Side-chain changes in a minibinder against a UPF0149 family protein

The starting design was a 67-residue helical minibinder, modelled against a UPF0149 family protein from Gammaproteobacteria. All structures and binding effects described here were inferred by computation, not observed in experiments.

Target sequence: MTQAVDFEMLAMAQVDCLDAPSPSECHGQICGLLCGDAARDRIEALVDQWACDGQGRIDQDVVDLLRRLVIESQTALSGIELDFALLLPDDAAPLEARVGGLSEWTQGFLYGLIEAGMDWADAPDPLREVITDFAEIARLRGAGLTDEEDEQAYAELVEYVRVGALLMYAERVRLRDVGGGDPA

Starting binder sequence: MKGMVELLIREIKEEYEEGGNPEYIEKLLEEAMRALEMYKRAAERLGIKFDEDIEEELIELYNRIRR

In silico complex, binder last:
């Protein structure tokens, strides 16, 4: 039985990976690179670096898991099912942790989007508005959030980020072609 | 928030005009209606002018596709 990579699976696998970002940030960076049209082998080289335990040893189980996540993320971003999901702490986790995960995911996403080298300054104004909103979400802090209104706001922001990433993925082709076909 | 609705409307129109997958178009419509509600709530809470033209455009698009 093949289970999709989830937050807890990656968190447990990465416990000794000192150079790895959090699971949410890892997934965000992968998705940002994918939306920026980064080459697959560059993304895989990055995730392989995260599997290092700081003593020069590569944990192959972590490599395999992260590379599965890359493939699953690309499939979900490109699929017609719109079933792409952010890798975030489980719904049973405290809201503070879940908001922190969303912030980390979004920080990673923006980093990957920029690192891919695509020039988003030429994106349509509505898309640049969404990118600006992502920057605000990346700065969120979960401390002190405990009530039902905060839960609903979190759920809405998760959906906003999810759909925003899907739209940026769809836009990548147009932006690449505007630059004459040569990525920066 | 309004930008998300604008982008979804554009994507829906392109897919519909190109004869895209009906199931995908249906899902995009669902996402667009959800995004519109988020925009409306945000505009009310923040006292920002709600752009009724974009709501009308999405509703017209929805009805056209659902025929």
């Amino acid at each position: 039985m093949t289970q999709a990579v989830d937050f807890e699976m990656l968190a447990m696998a990465q416990v000794d990976c000192l150079d790895a970002p959090s699971p949410s940030e890892c997934h965000g960076q992968i998705c940002g690179l994918l939306c920026g049209d980064a080459a697959r082998d560059r993304i895989e080289a990055l995730v392989d670096q995260w599997a290092c335990d700081g003593q020069g040893r590569i944990d192959q189980d972590v490599v395999d898991l992260l590379r599965r996540l890359v493939i699953e993320s690309q499939t979900a971003l490109s699929g017609i099912e719109l079933d792409f999901a952010l890798l975030l702490p489980d719904d049973a986790a405290p809201l503070e942790a879940r908001v922190g995960g969303l912030s980390e995911w979004t920080q990673g996403f923006l980093y990957g989007l920029i690192e891919a080298g695509m020039d988003w300054a030429d994106a349509p104004d509505p898309l640049r508005e969404v990118i600006t909103d992502f920057a605000e979400i990346a700065r969120l802090r979960g401390a002190g959030l405990t009530d039902e209104e905060d839960e609903q706001a979190y759920a809405e922001l998760v959906e906003y980020v999810r759909v925003g990433a899907l739209l940026m993925y769809a836009e990548r082709v147009r932006l690449r072609d505007v630059g004459g076909g040569d990525p920066a | 928030m309004k930008g998300m609705v604008e982008l979804l409307i554009r994507e829906i129109k392109e897919e519909y005009e190109e004869g895209g997958n009906p199931e995908y178009i249906e899902k995009l419509l669902e996402e667009a209606m959800r995004a519109l509600e988020m925009y409306k709530r945000a505009a009310e809470r923040l006292g920002i002018k709600f752009d009724e033209d974009i709501e009308e455009e999405l509703i017209e698009l929805y009805n056209r596709i659902r025929r």

Two binder helices lay against the target. On helix 1, M4, L7 and L8 covered a largely nonpolar patch that included target P126, L127, V130, Y160, V163 and L167, while R10, E11 and E14 formed salt bridges with target E171 or R174. On helix 2, Y24, K27 and L28 met the target loop I80–L82, and E31 and R41 paired with target R162 and E156, respectively. Each candidate was made from, and compared with, the best design so far, called the parent. All mutations were in the binder, and every residue numbered 80 or above belongs to the target.

(1) In the L8R variant, the binder's predicted hold on the target was far weaker. L8, on helix 1, had packed against target V163 and L167, and the variant could not be placed with confidence. A charged side chain was probably a poor match for these hydrocarbon neighbours, which offered nothing to replace the water it would shed.

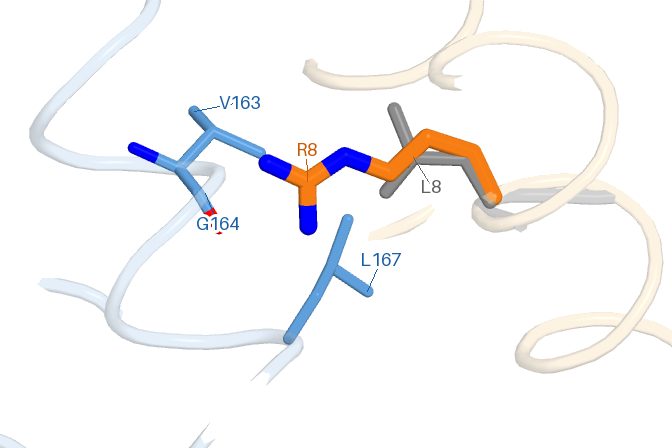
L8R laid onto the parent's pose near target V163, G164 and L167, with the old side chain gray, the new one orange and target residues blue. These views use one predicted model apiece and draw its polar contacts as dashes; the description keeps to bonds found in a majority of the models.

(2) According to the prediction, the E6M variant bound the target far worse than the parent. E6, on helix 1, had rested on target P126, close to the like charge of E129. Methionine removed that potential repulsion, yet no reliable pose emerged. The contacts did not explain the loss.

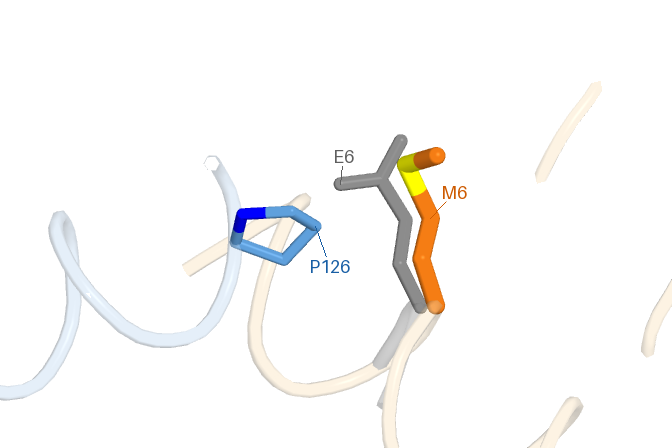
E6M laid onto the parent's pose beside target P126.

(3) The binder bearing R41Y was predicted to underperform the parent by a wide margin. R41, on helix 2, had formed a salt bridge with target E156. Tyrosine removed the charge and introduced a rigid ring, but with the variant's placement uncertain, the two effects could not be separated.

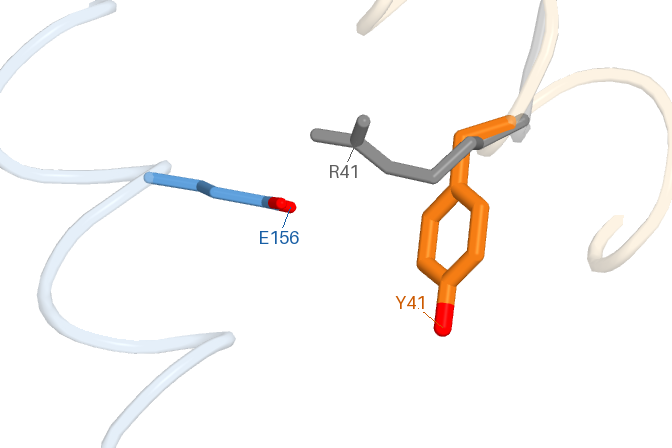
R41Y laid onto the parent's pose beside target E156.

(4) E6Q/R41A yielded a looser binder in the model. Glutamine kept the approximate shape of E6 without its charge, at the position touching target P126, while alanine could not form the bridge to E156. No dependable pose was obtained, and neither mutation could be blamed individually.

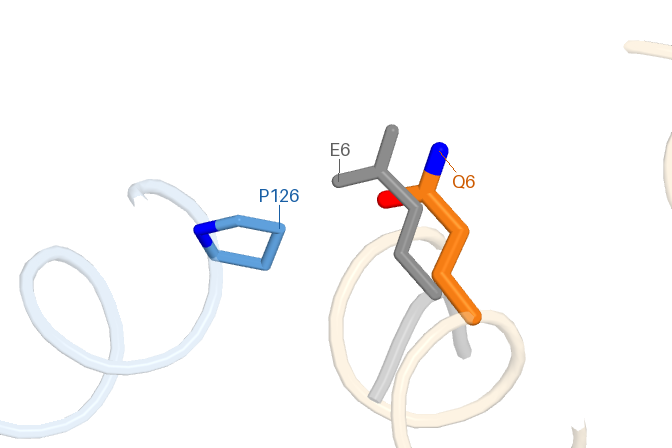
E6Q beside target P126.

(5) In the R41N variant, the computed hold on the target was essentially unchanged. N41 gave up the bridge to target E156 and made no consistent contact of its own; binder E11 also lost its bridge to R174. The E156 pairing thus appeared dispensable, suggesting that the cost of R41Y owed more to the tyrosine than to the missing charge. The parent was retained.

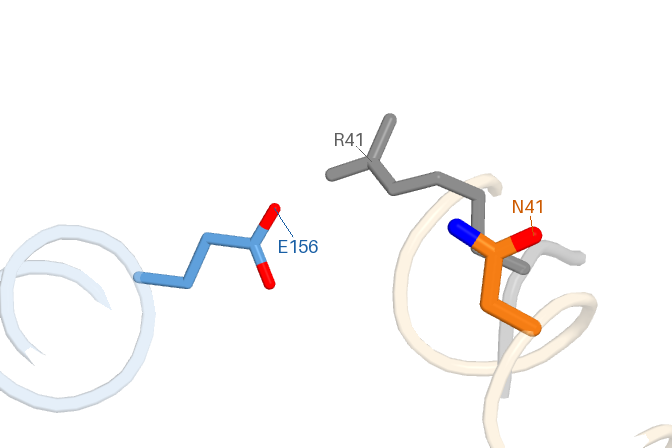
R41N near target E156.

(6) The G3T variant was predicted to bind worse than the parent. G3, at the start of helix 1, had made a backbone hydrogen bond to target E129. The variant's position on the target was unresolved. Threonine branches at its β-carbon, so it may have crowded this close approach or disturbed the helix.

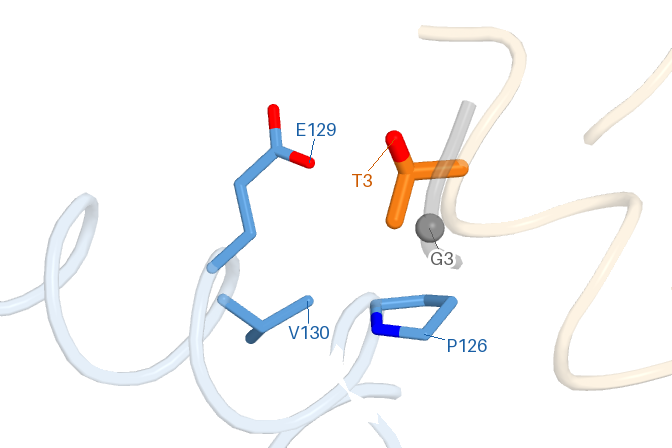
G3T near target P126, E129 and V130.

(7) The binder bearing M1N/G3V/L7I/E11M underperformed the parent in the calculation. The backbones of M1 and G3 had hydrogen-bonded to target E129, and M1 had also touched Y160. L7 had packed on P126, L127 and L167, and E11 had paired with R174. Valine repeated the branching at position 3, but with simultaneous changes and no trustworthy pose, the cause remained open.

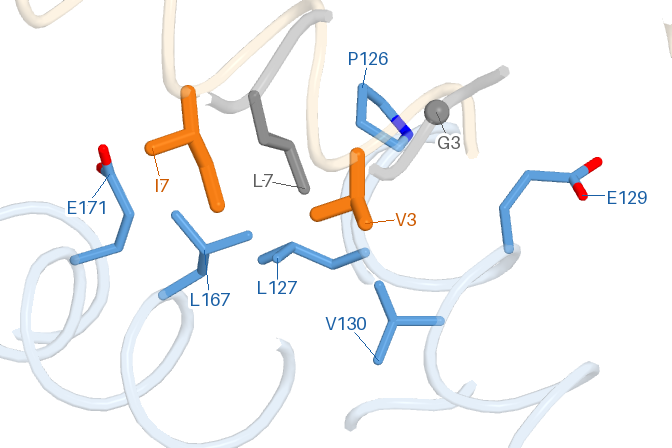
L7I and G3V among target P126, L127, E129, V130, L167 and E171.

(8) G3D/L8I gave a binder expected to be looser than the parent. Aspartate put a negative charge where G3 had bonded to the acidic target E129, and isoleucine reshaped the side chain that had fitted against V163 and L167. Either could have been responsible, and the model settled on no clear arrangement.

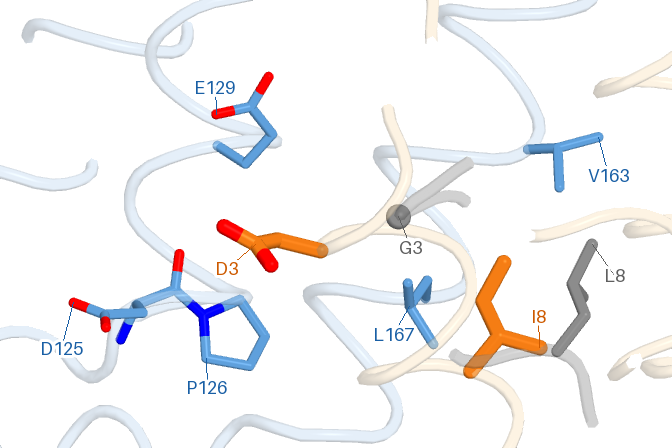
G3D and L8I near target D125, P126, E129, V163 and L167.

(9) In the G3A/R34K variant, the predicted hold on the target was stronger. A3 packed on target P126 and E129 in place of the backbone hydrogen bond, while K34, on helix 2, remained near the like charge of R162. Elsewhere, R10 gained contact with P124 and E6 no longer lay close to E129, although M1 lost its bond to E129 and M4 its contact with L167. Alanine is small and favors helices, making it a plausible source of the gain, but it was not tested alone. This candidate became the parent.

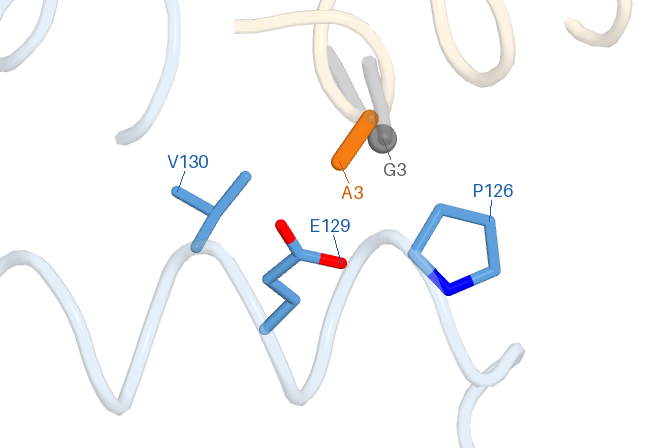
G3A near target P126, E129 and V130.

(10) By the prediction, the L8R/R10H variant bound far worse than the new parent and had no well-defined pose. Arginine again replaced the leucine against target V163 and L167. Histidine, shorter and mostly neutral, replaced an arginine that had touched P124 and paired with E171, though near the like charge of R174. L8R alone had been similarly costly, so little could be concluded about R10H.

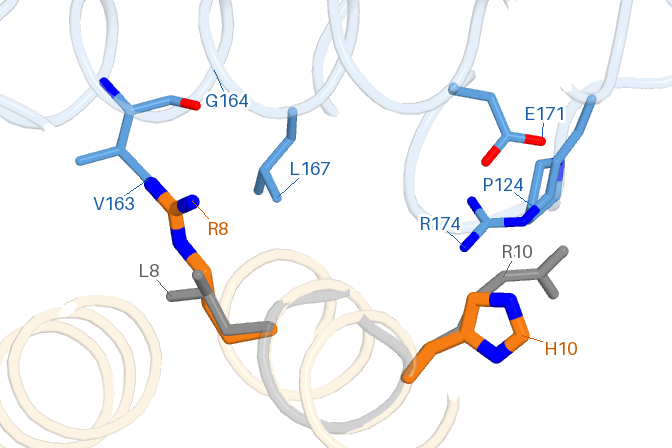
R10H and L8R laid onto the parent's pose near target P124, V163, L167, E171 and R174.

(11) The binder bearing N21D/R41A was computed to underperform the parent. Binder loop residue 21 only grazed target I80, both before and after, while A41 lost the E156 bridge and found no lasting partner. Since R41N had shed that bridge without penalty, the contacts offered no clear explanation.

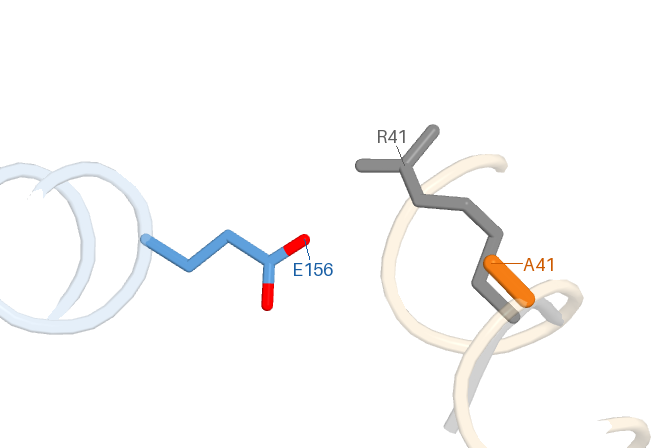
R41A near target E156.

(12) R10A/E14I/E23L/E31W yielded a far looser binder in the prediction. The mutations removed the side chains that had paired R10 with target E171, E14 with R174 and E31 with R162, along with the charge of E23 near the acidic E81. No credible pose remained. The combined loss of salt bridges or the bulk of tryptophan may have been responsible.

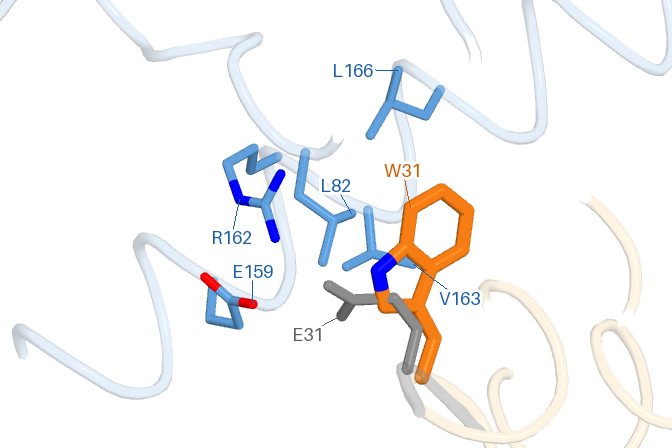
E31W among target L82, E159, R162, V163 and L166.

(13) In the E11F variant, the binder's modelled hold was far stronger. E11, on helix 1, had formed a salt bridge with target R174, whereas F11 packed on L167, A170 and E171. The ring probably extended the nonpolar contact made by L7 and L8, and burying this surface appeared to be worth more than the ion pair. This candidate became the parent.

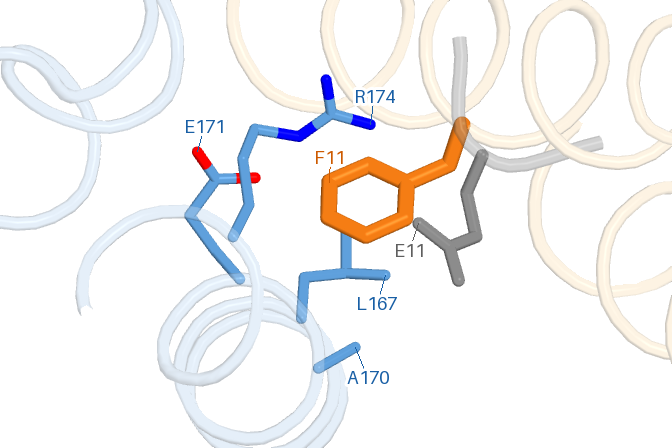
E11F near target L167, A170, E171 and R174.

(14) The R10M variant was predicted to bind about as well as the parent. In this background R10 no longer paired with target E171; it touched P124 and lay near the positive R174. Methionine kept the P124 contact, suggesting that a long side chain sufficed here with or without a charge. The parent was kept.

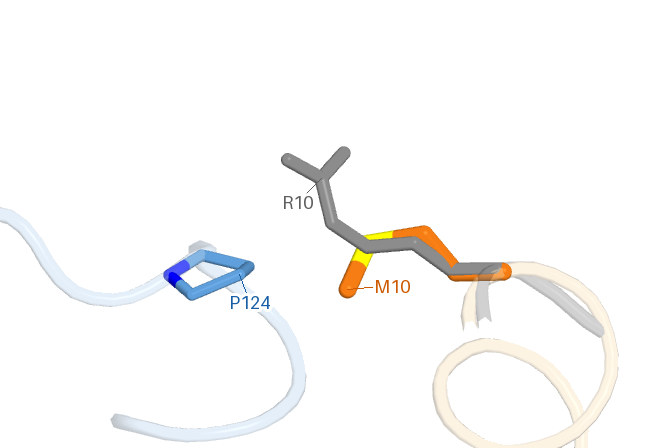
R10M beside target P124.

(15) The binder bearing L7Q/E23R/K27R/M38I outperformed the parent in the prediction. On helix 2, R23 kept the contact with target I80 and replaced a likely repulsion from E81 with a salt bridge. R27 retained the lysine's packing on L82 and both touched and paired with E81. Other contacts were trimmed: Q7 kept L127 and L167 but lost P126, I38 kept E156 but lost E159, and F11 no longer touched E171. Better charge matching around E81 was a reasonable explanation, although no mutation was isolated. All four were carried forward.

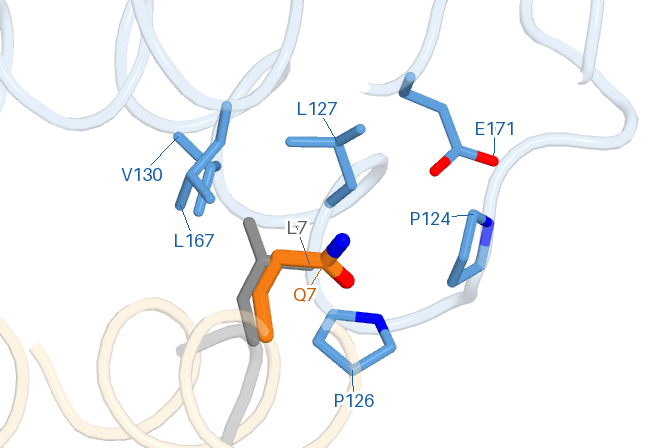
L7Q among target P124, P126, L127, V130, L167 and E171.

The best design overall was therefore G3A/L7Q/E11F/E23R/K27R/R34K/M38I. It had a confidently modelled interface and was predicted to bind far better than the starting design.

Final binder sequence: MKAMVEQLIRFIKEEYEEGGNPRYIERLLEEAMKALEIYKRAAERLGIKFDEDIEEELIELYNRIRR

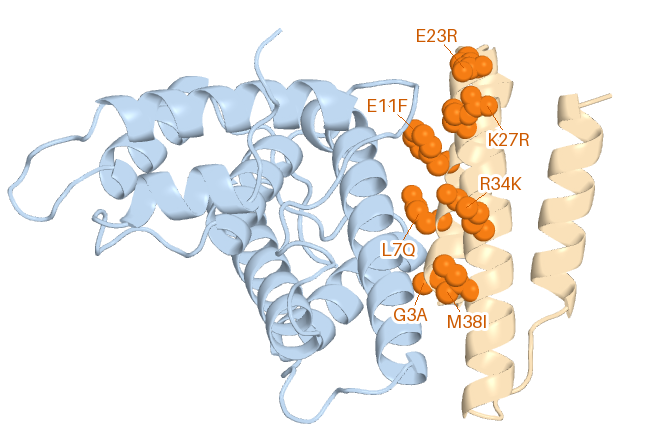
The whole final complex, with the target pale blue, the binder pale orange and side chains that differ from the start shown as orange spheres.

For this target, the predictions favored a nonpolar face on helix 1, with M4 against target V130, Y160 and V163, L8 against V163 and L167, and, most clearly, an aromatic ring at position 11 against L167 and A170. On helix 2, Y24 and L28 covered the target's I80–L82 loop, and E31 paired with R162. Alanine at position 3 and arginines at 23 and 27, facing target E81, were also favored, though only in combination with other mutations. Position 10 accepted methionine once F11 was present, and position 41 accepted asparagine in the starting design. The predictions argued against arginine at 8, methionine at 6, tyrosine at 41 and threonine at 3, and, less directly, against other side chains larger than alanine at 3 or removing several salt bridges at once.